# Side-chain replacements in a minibinder against a putative phosphohydrolase

The target was a putative phosphohydrolase from Bacillaceae.

Target sequence: MERVDVVYSFAEENNILMVKNKKNQSWTLPGGKVEAGESLTEAAAREMKEETGYGIQPLDILAVNEAVISSEHVYFIVFRARITDRPDAITFDENIVEAKWVPLHEADRLLSVFHPNGIMHWLNREGAEYHHEGKK

Starting minibinder: GDDLPDPVREMVRNFVRQVGDELEASGDGDPALIAAALSVDSLTDDELVALLDRLGEIPDVDSDVDFLEFAIVVQRVIREQEAAARQ

Predicted starting complex, target first:
Amino acid sequence: MERVDVVYSFAEENNILMVKNKKNQSWTLPGGKVEAGESLTEAAAREMKEETGYGIQPLDILAVNEAVISSEHVYFIVFRARITDRPDAITFDENIVEAKWVPLHEADRLLSVFHPNGIMHWLNREGAEYHHEGKK
Amino acid sequence: GDDLPDPVREMVRNFVRQVGDELEASGDGDPALIAAALSVDSLTDDELVALLDRLGEIPDVDSDVDFLEFAIVVQRVIREQEAAARQ
């Protein structure tokens, strides 16, 4: 059984940074699969840069969803993220139709398919600590 | 059967249609599977879920983040409906 880690970034500055995916026309948090050799936070930062042009520092873990799907053991991990670098204009890769800052209540509604308990509580409480302990 | 929430159904339909188009264009894959995917709007929710599972057996689809995201949502919906039915 293969393991797949998928990471997302919750970047909030009054509004929420979101991307619209080309294939399914859905709005999601920026994110994607962790590639070989990457840490979770390296993957989150890379995906944010590729999908929006923003640089981020991933922080605490806000949510983890675990599932076994077909032959995959999958972890979906949402990081709180702080913006560290801003592009002159939002840029996105070929898989993204649109990227924009979405009002909080609209973001909560759009994300409710994936997070049925909502995202509002992420704003007013700490998530779980994340530490990258290195490689031996 | 299981009734998917409308937003979930439409997201899954869009994904299945796109995969069907890609498989047809490449000429790879089971013709019956491709035909079902291209006819996605005529499927019941049970048929749509079964088709999503069949598409997930294809290696390139199985590893697709969009598929994984939809599969977990569908699994959750089915689990919740089964729990409600036992009331």

Every structure and effect described here came from computational prediction, not from measurement.

## 1. L68→K

The binder replacement L68→K left predicted binding about the same, so the starting design remained the incumbent. The leucine, on helix 4, lay against the target's hydrophobic V4, I69, V74 and F76. Lysine lost I69, kept the others and formed a salt bridge with target E72. Its long aliphatic stem probably stood in for leucine, with the charge pair offsetting the lost packing.

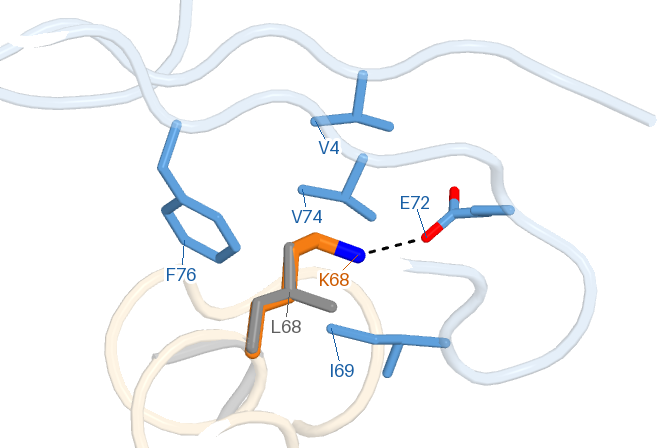
L68→K beside target V4, I69, E72, V74 and F76, with the old side chain gray, the new one orange and target residues blue. Each close-up shows one of several predicted models, with close polar atoms joined by dashes; the description keeps to bonds found in a majority of the models.

## 2. A71→V

A71→V performed on a par with the incumbent in silico and was not kept. Both side chains reached from helix 4 to target I69, so the extra methyl groups found no new partner. Nearby, binder F67 lost touch with that same isoleucine.

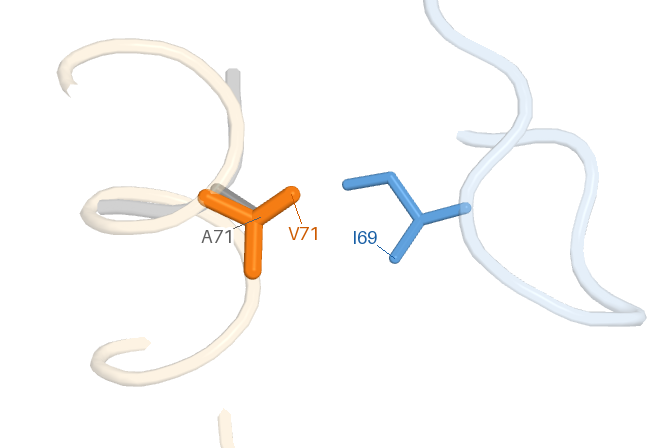
A71→V next to target I69.

## 3. D64→I

With D64→I, predicted binding was far weaker. The aspartate, in the loop before helix 4, had formed a salt bridge with target K23, which isoleucine cannot do. Losing that pairing was a plausible cause, although the variant could not be placed reliably on the target.

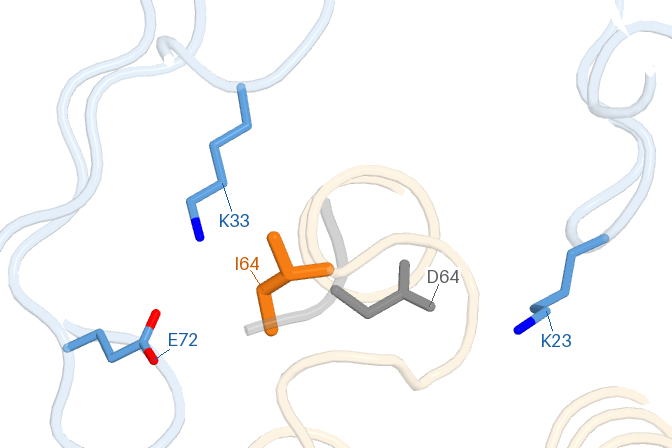
D64→I with target K23, K33 and E72.

## 4. Q18→K

Q18→K made no appreciable difference to predicted binding and was set aside. On helix 1, glutamine and lysine both rested against target K23. The added positive charge apparently brought neither a useful interaction nor much repulsion.

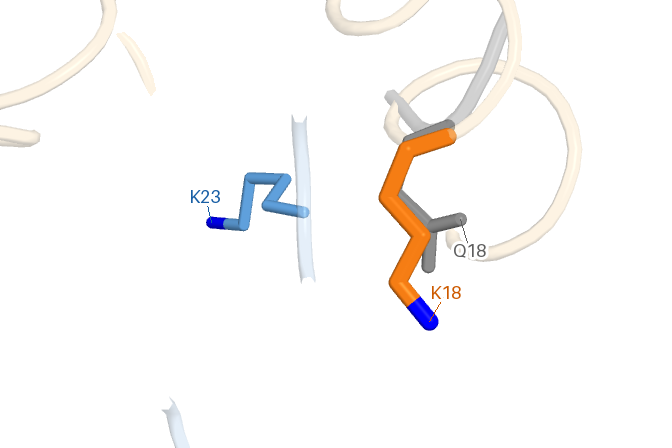
Q18→K alongside target K23.

## 5. L68→D

The L68→D variant underperformed the incumbent by a wide margin in silico. No dependable binding geometry emerged, so its contacts could not be read. Aspartate lacks the hydrocarbon length with which leucine and lysine covered target V4, V74 and F76, and it would probably have put a negative charge against that greasy patch, near target E72.

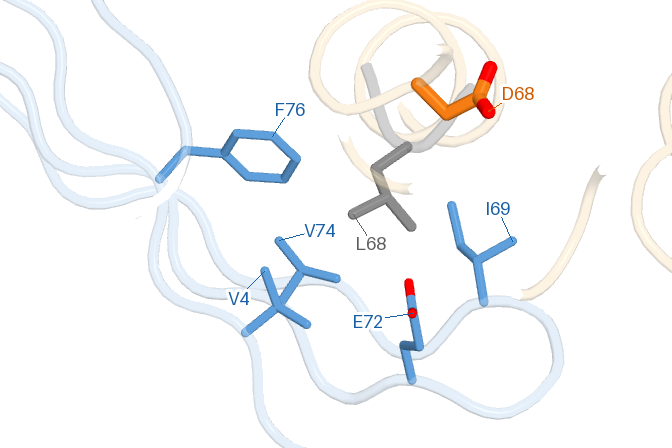
L68→D with target V4, I69, E72, V74 and F76.

## 6. D66→E

D66→E strengthened predicted binding, and this variant became the incumbent. The aspartate, early in helix 4, had only grazed target N21, K23 and N24. Glutamate settled against them and hydrogen-bonded to the backbone of K23 and N24, while its own backbone bonded to N24. The extra methylene seemed to supply the reach that the same charge had lacked.

Elsewhere, binder N14 and F15 gained contact with target Q25 and N24, respectively, and binder Q75 bonded to the backbone of target V68.

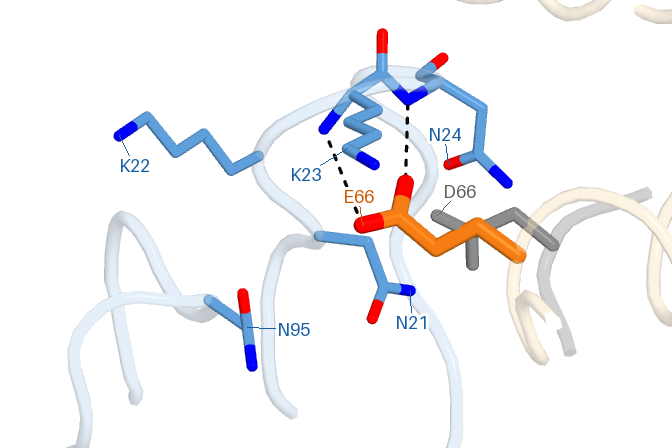
D66→E among target N21, K22, K23, N24 and N95.

## 7. N14→E

Predicted binding weakened with N14→E. Like the asparagine, the glutamate on helix 1 lay against target N24 and Q25, but binder E66 lost its hydrogen bonds with N24. Another carboxylate beside this target loop may have disturbed the one already seated there.

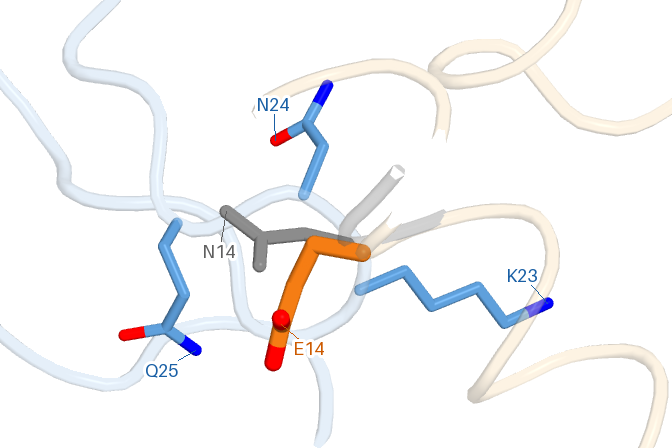
N14→E near target K23, N24 and Q25.

## 8. R76→I

R76→I underperformed in silico. From helix 4, the arginine had hydrogen-bonded to the backbone of target V113 and F114 and leaned on P116. Isoleucine touched F114 and P116, but its side chain has no hydrogen-bond donor. Additional packing, including binder E80 against target P116, apparently did not make up for the missing polar bonds.

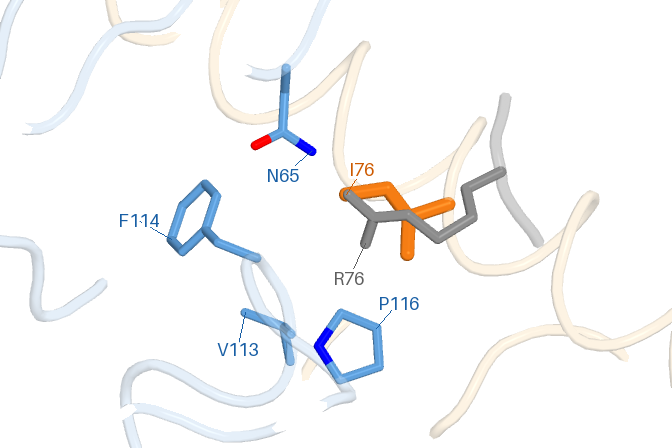
R76→I with target N65, V113, F114 and P116.

## 9. M11→I

M11→I gave much weaker predicted binding. The methionine on helix 1 had spanned target N24, S26 and F114. Isoleucine retained N24 and S26 but missed F114, and the binder sat differently on the target. A shorter, β-branched side chain probably could not bridge these surfaces, despite being hydrophobic too.

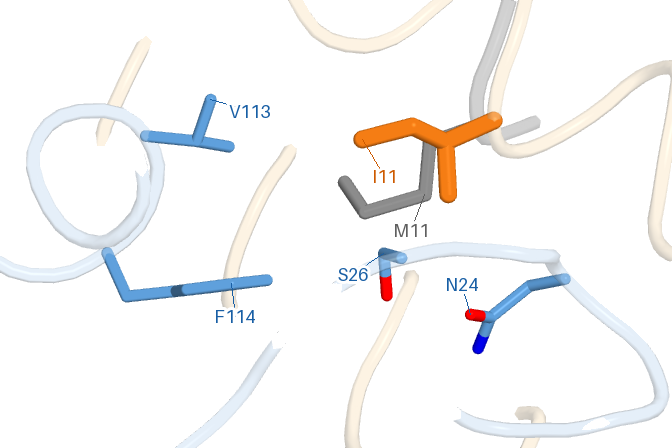
M11→I amid target N24, S26, V113 and F114.

## 10. I72→M

The I72→M variant outperformed the incumbent in silico, and the replacement was carried forward with E66. Methionine kept this helix 4 position's contacts with target A67 and F76 and extended to N65. Binder E69 and F70 also gained contact with target F76 and F114, respectively, though a few contacts elsewhere lapsed. A longer, flexible chain may have fitted the face of the target's strands better.

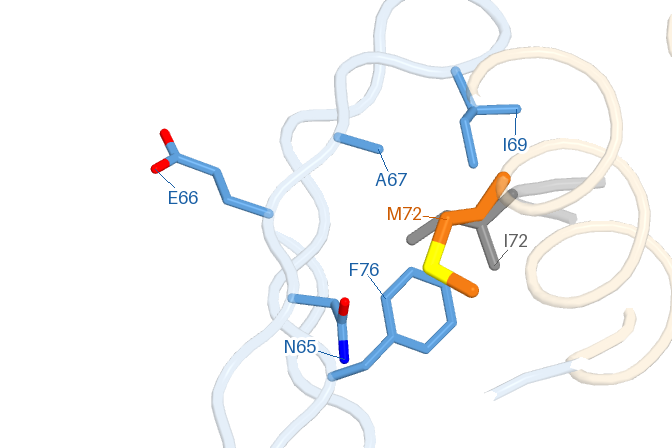
I72→M facing target N65, E66, A67, I69 and F76.

## 11. Q18→Y

Predicted binding was stronger with Q18→Y, which joined E66 and M72 in the incumbent. Glutamine had by now been touching target K23 and bonding to its backbone. Tyrosine gave up that bond but lay against both K22 and K23, and binder N14 gained a bond to the backbone of target N24.

The ring plausibly offered the target's lysine stems a broader surface than glutamine or lysine had. The improvement came even though binder E22 lost a salt bridge with target K23.

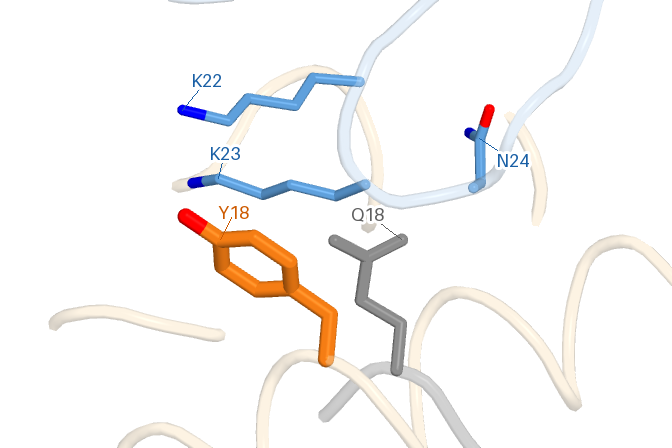
Q18→Y beside target K22, K23 and N24.

## 12. D3→V

After D3→V, predicted binding was essentially unchanged, and the incumbent stayed. Neither side chain made lasting contact with the target from this loop near the binder's N terminus. A hydrogen bond between binder D62 and target S71 disappeared at no evident cost.

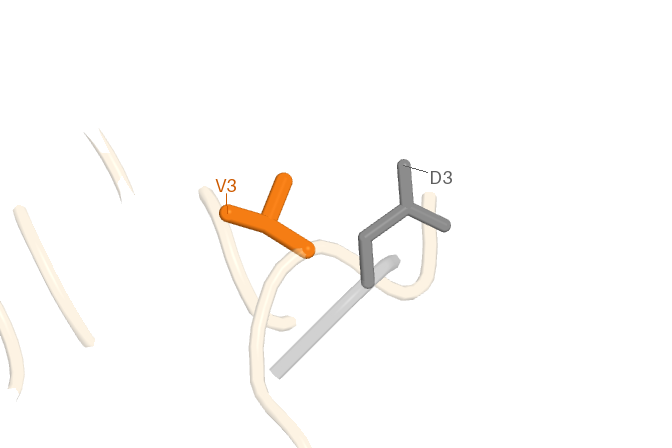
D3→V, with no target residue near enough to be drawn.

## 13. L68→Y

L68→Y heavily underperformed the incumbent in silico. Tyrosine retained the leucine's contacts with target I69, V74 and F76, added V4 and hydrogen-bonded to E72. However, binder E66 lost hydrogen bonds to target K23 and N24. Since flexible lysine had been tolerated here, the bulky, rigid ring may have shifted helix 4 enough to strain its hold on that loop.

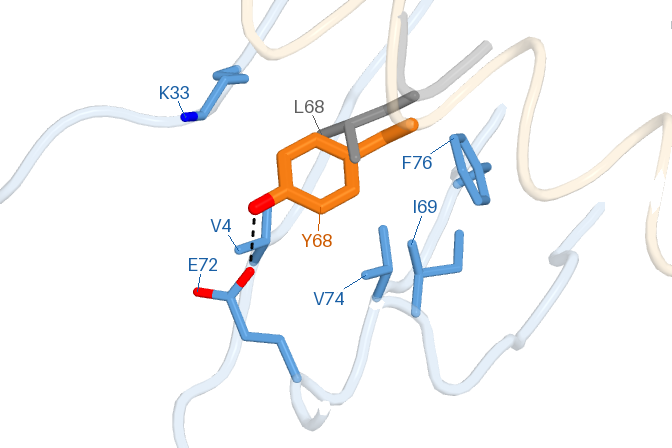
L68→Y among target V4, K33, I69, E72, V74 and F76.

## 14. N14→S

The N14→S variant roughly matched the incumbent in silico and was not adopted. Serine stayed against target N24 and Q25, and bonded to the backbone of K23 where asparagine had used that of N24. Taken with the glutamate result, this suggested that the site suited small, neutral, polar side chains.

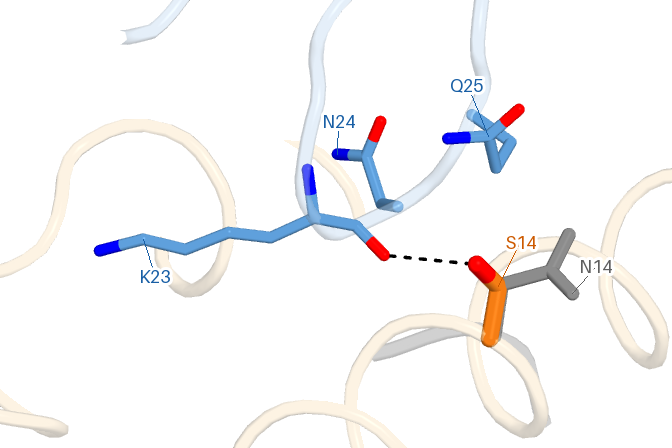
N14→S next to target K23, N24 and Q25.

## 15. F67→I

Predicted binding became far weaker with F67→I. The phenylalanine on helix 4 had only brushed target I69 and S70, and isoleucine made no consistent contact, so local contacts did not explain so large an effect. On helix 1, binder M11 lost target S26, and binder N14 lost target N24 and Q25. The ring may therefore have helped hold the binder's helices in register.

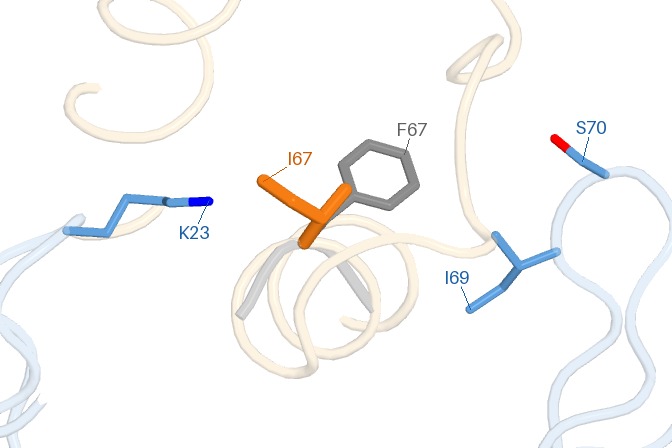
F67→I with target K23, I69 and S70.

## 16. V73→W

In silico, V73→W underperformed severely. Tryptophan met the same target residues from helix 4 as valine had, V113 and F114, but binder M11 lost target F114 and binder F15 lost target N24. Although other contacts appeared, the large indole probably crowded a spot that valine already filled, displacing helix 1.

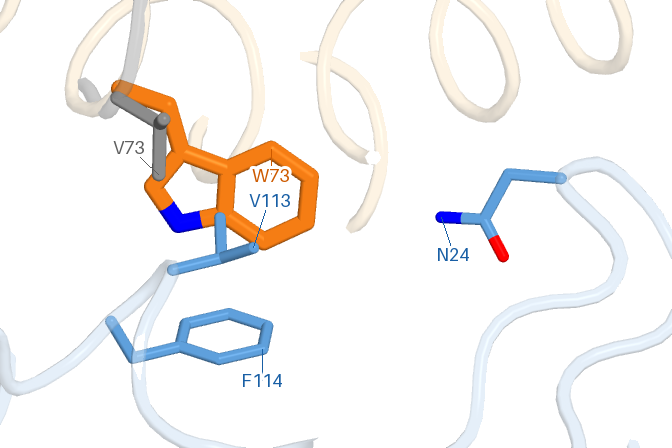
V73→W near target N24, V113 and F114.

## 17. D64→W

D64→W weakened predicted binding greatly. The loop residue exchanged its salt bridge with target K23 for packing against target E72. Contacts rearranged more widely too, with binder M11, N14 and F15 losing target S26, Q25 and K23, respectively. Both hydrophobic replacements here had fared poorly, which pointed to the charge pair as the feature that mattered.

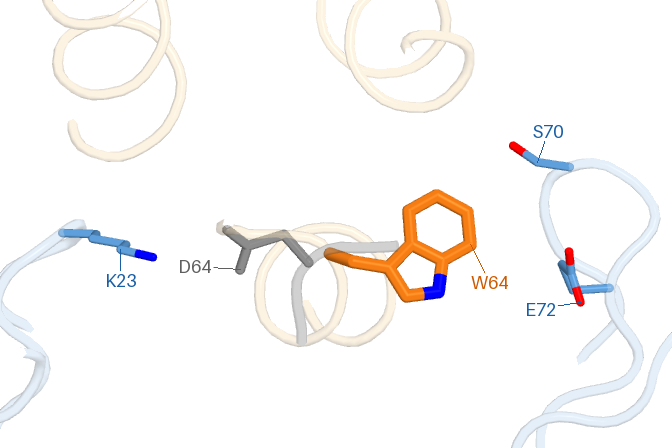
D64→W alongside target K23, S70 and E72.

## 18. E69→L

With E69→L, predicted binding held about level, and the glutamate was retained. On helix 4, it had touched target Y8 and hydrogen-bonded to it. Leucine lost the bond but nestled among the target's Y8, F76 and F114, so nonpolar packing seemed to be a roughly even trade for the polar interaction.

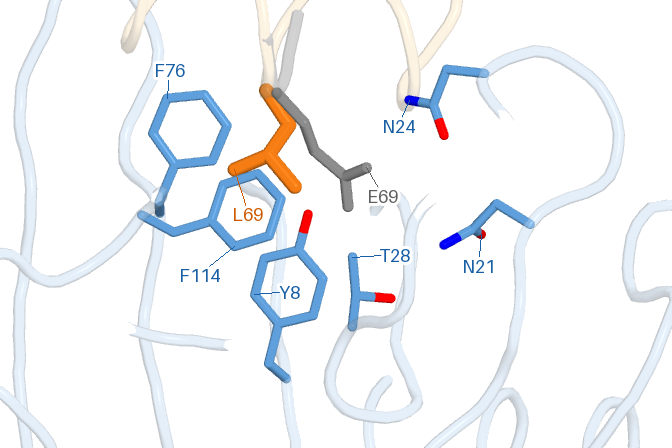
E69→L amid target Y8, N21, N24, T28, F76 and F114.

## 19. F70→T

F70→T outperformed the incumbent in silico and was kept. The phenylalanine on helix 4 had simply rested against target N24, whereas threonine hydrogen-bonded to it. A small hydroxyl-bearing side chain probably suited this polar loop better than a phenyl ring. The gain came despite binder N14 losing its bond to the N24 backbone and binder M72 losing contact with target N65.

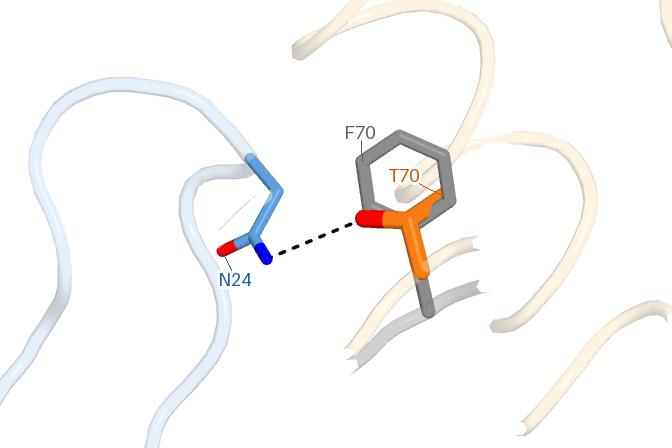
F70→T beside target N24.

## The final design and what the target favors

The best design combined Q18→Y/D66→E/F70→T/I72→M. Its predicted binding was far stronger than that of the starting design, and its interface was modelled with confidence.

Final sequence: GDDLPDPVREMVRNFVRYVGDELEASGDGDPALIAAALSVDSLTDDELVALLDRLGEIPDVDSDVEFLETAMVVQRVIREQEAAARQ

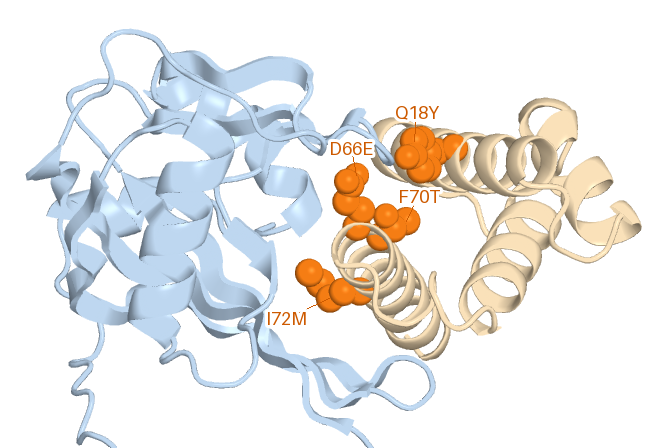
The whole final complex, with the target pale blue, the binder pale orange and side chains that differ from the start as orange spheres.

Around the target's K22–N24 loop, the predictions favored well-placed polar groups. These were an aspartate at binder position 64 to pair with K23, a glutamate at 66 long enough to reach the loop's backbone, and a threonine at 70 to bond with N24. On helix 1, they favored tyrosine at 18 against the target's lysines and a small, neutral, polar residue at 14.

On the target's strands, around I69, V74 and F76, the preference was for aliphatic reach: leucine at binder position 68, with lysine tolerated, and methionine at 72. Near target V113 and F114, it was for binder M11, a compact V73, and R76 as a donor to the target backbone. Binder F67 was worth retaining despite its light contact, while position 69 accepted glutamate or leucine, and 71 alanine or valine.

The predictions disfavored hydrophobic residues at binder positions 64 and 76, acidic ones at 14 and 68, large aromatics at 68 and 73, and isoleucine at 11 and 67. They generally favored added reach where it left the binder's hold on the K22–N24 loop largely intact.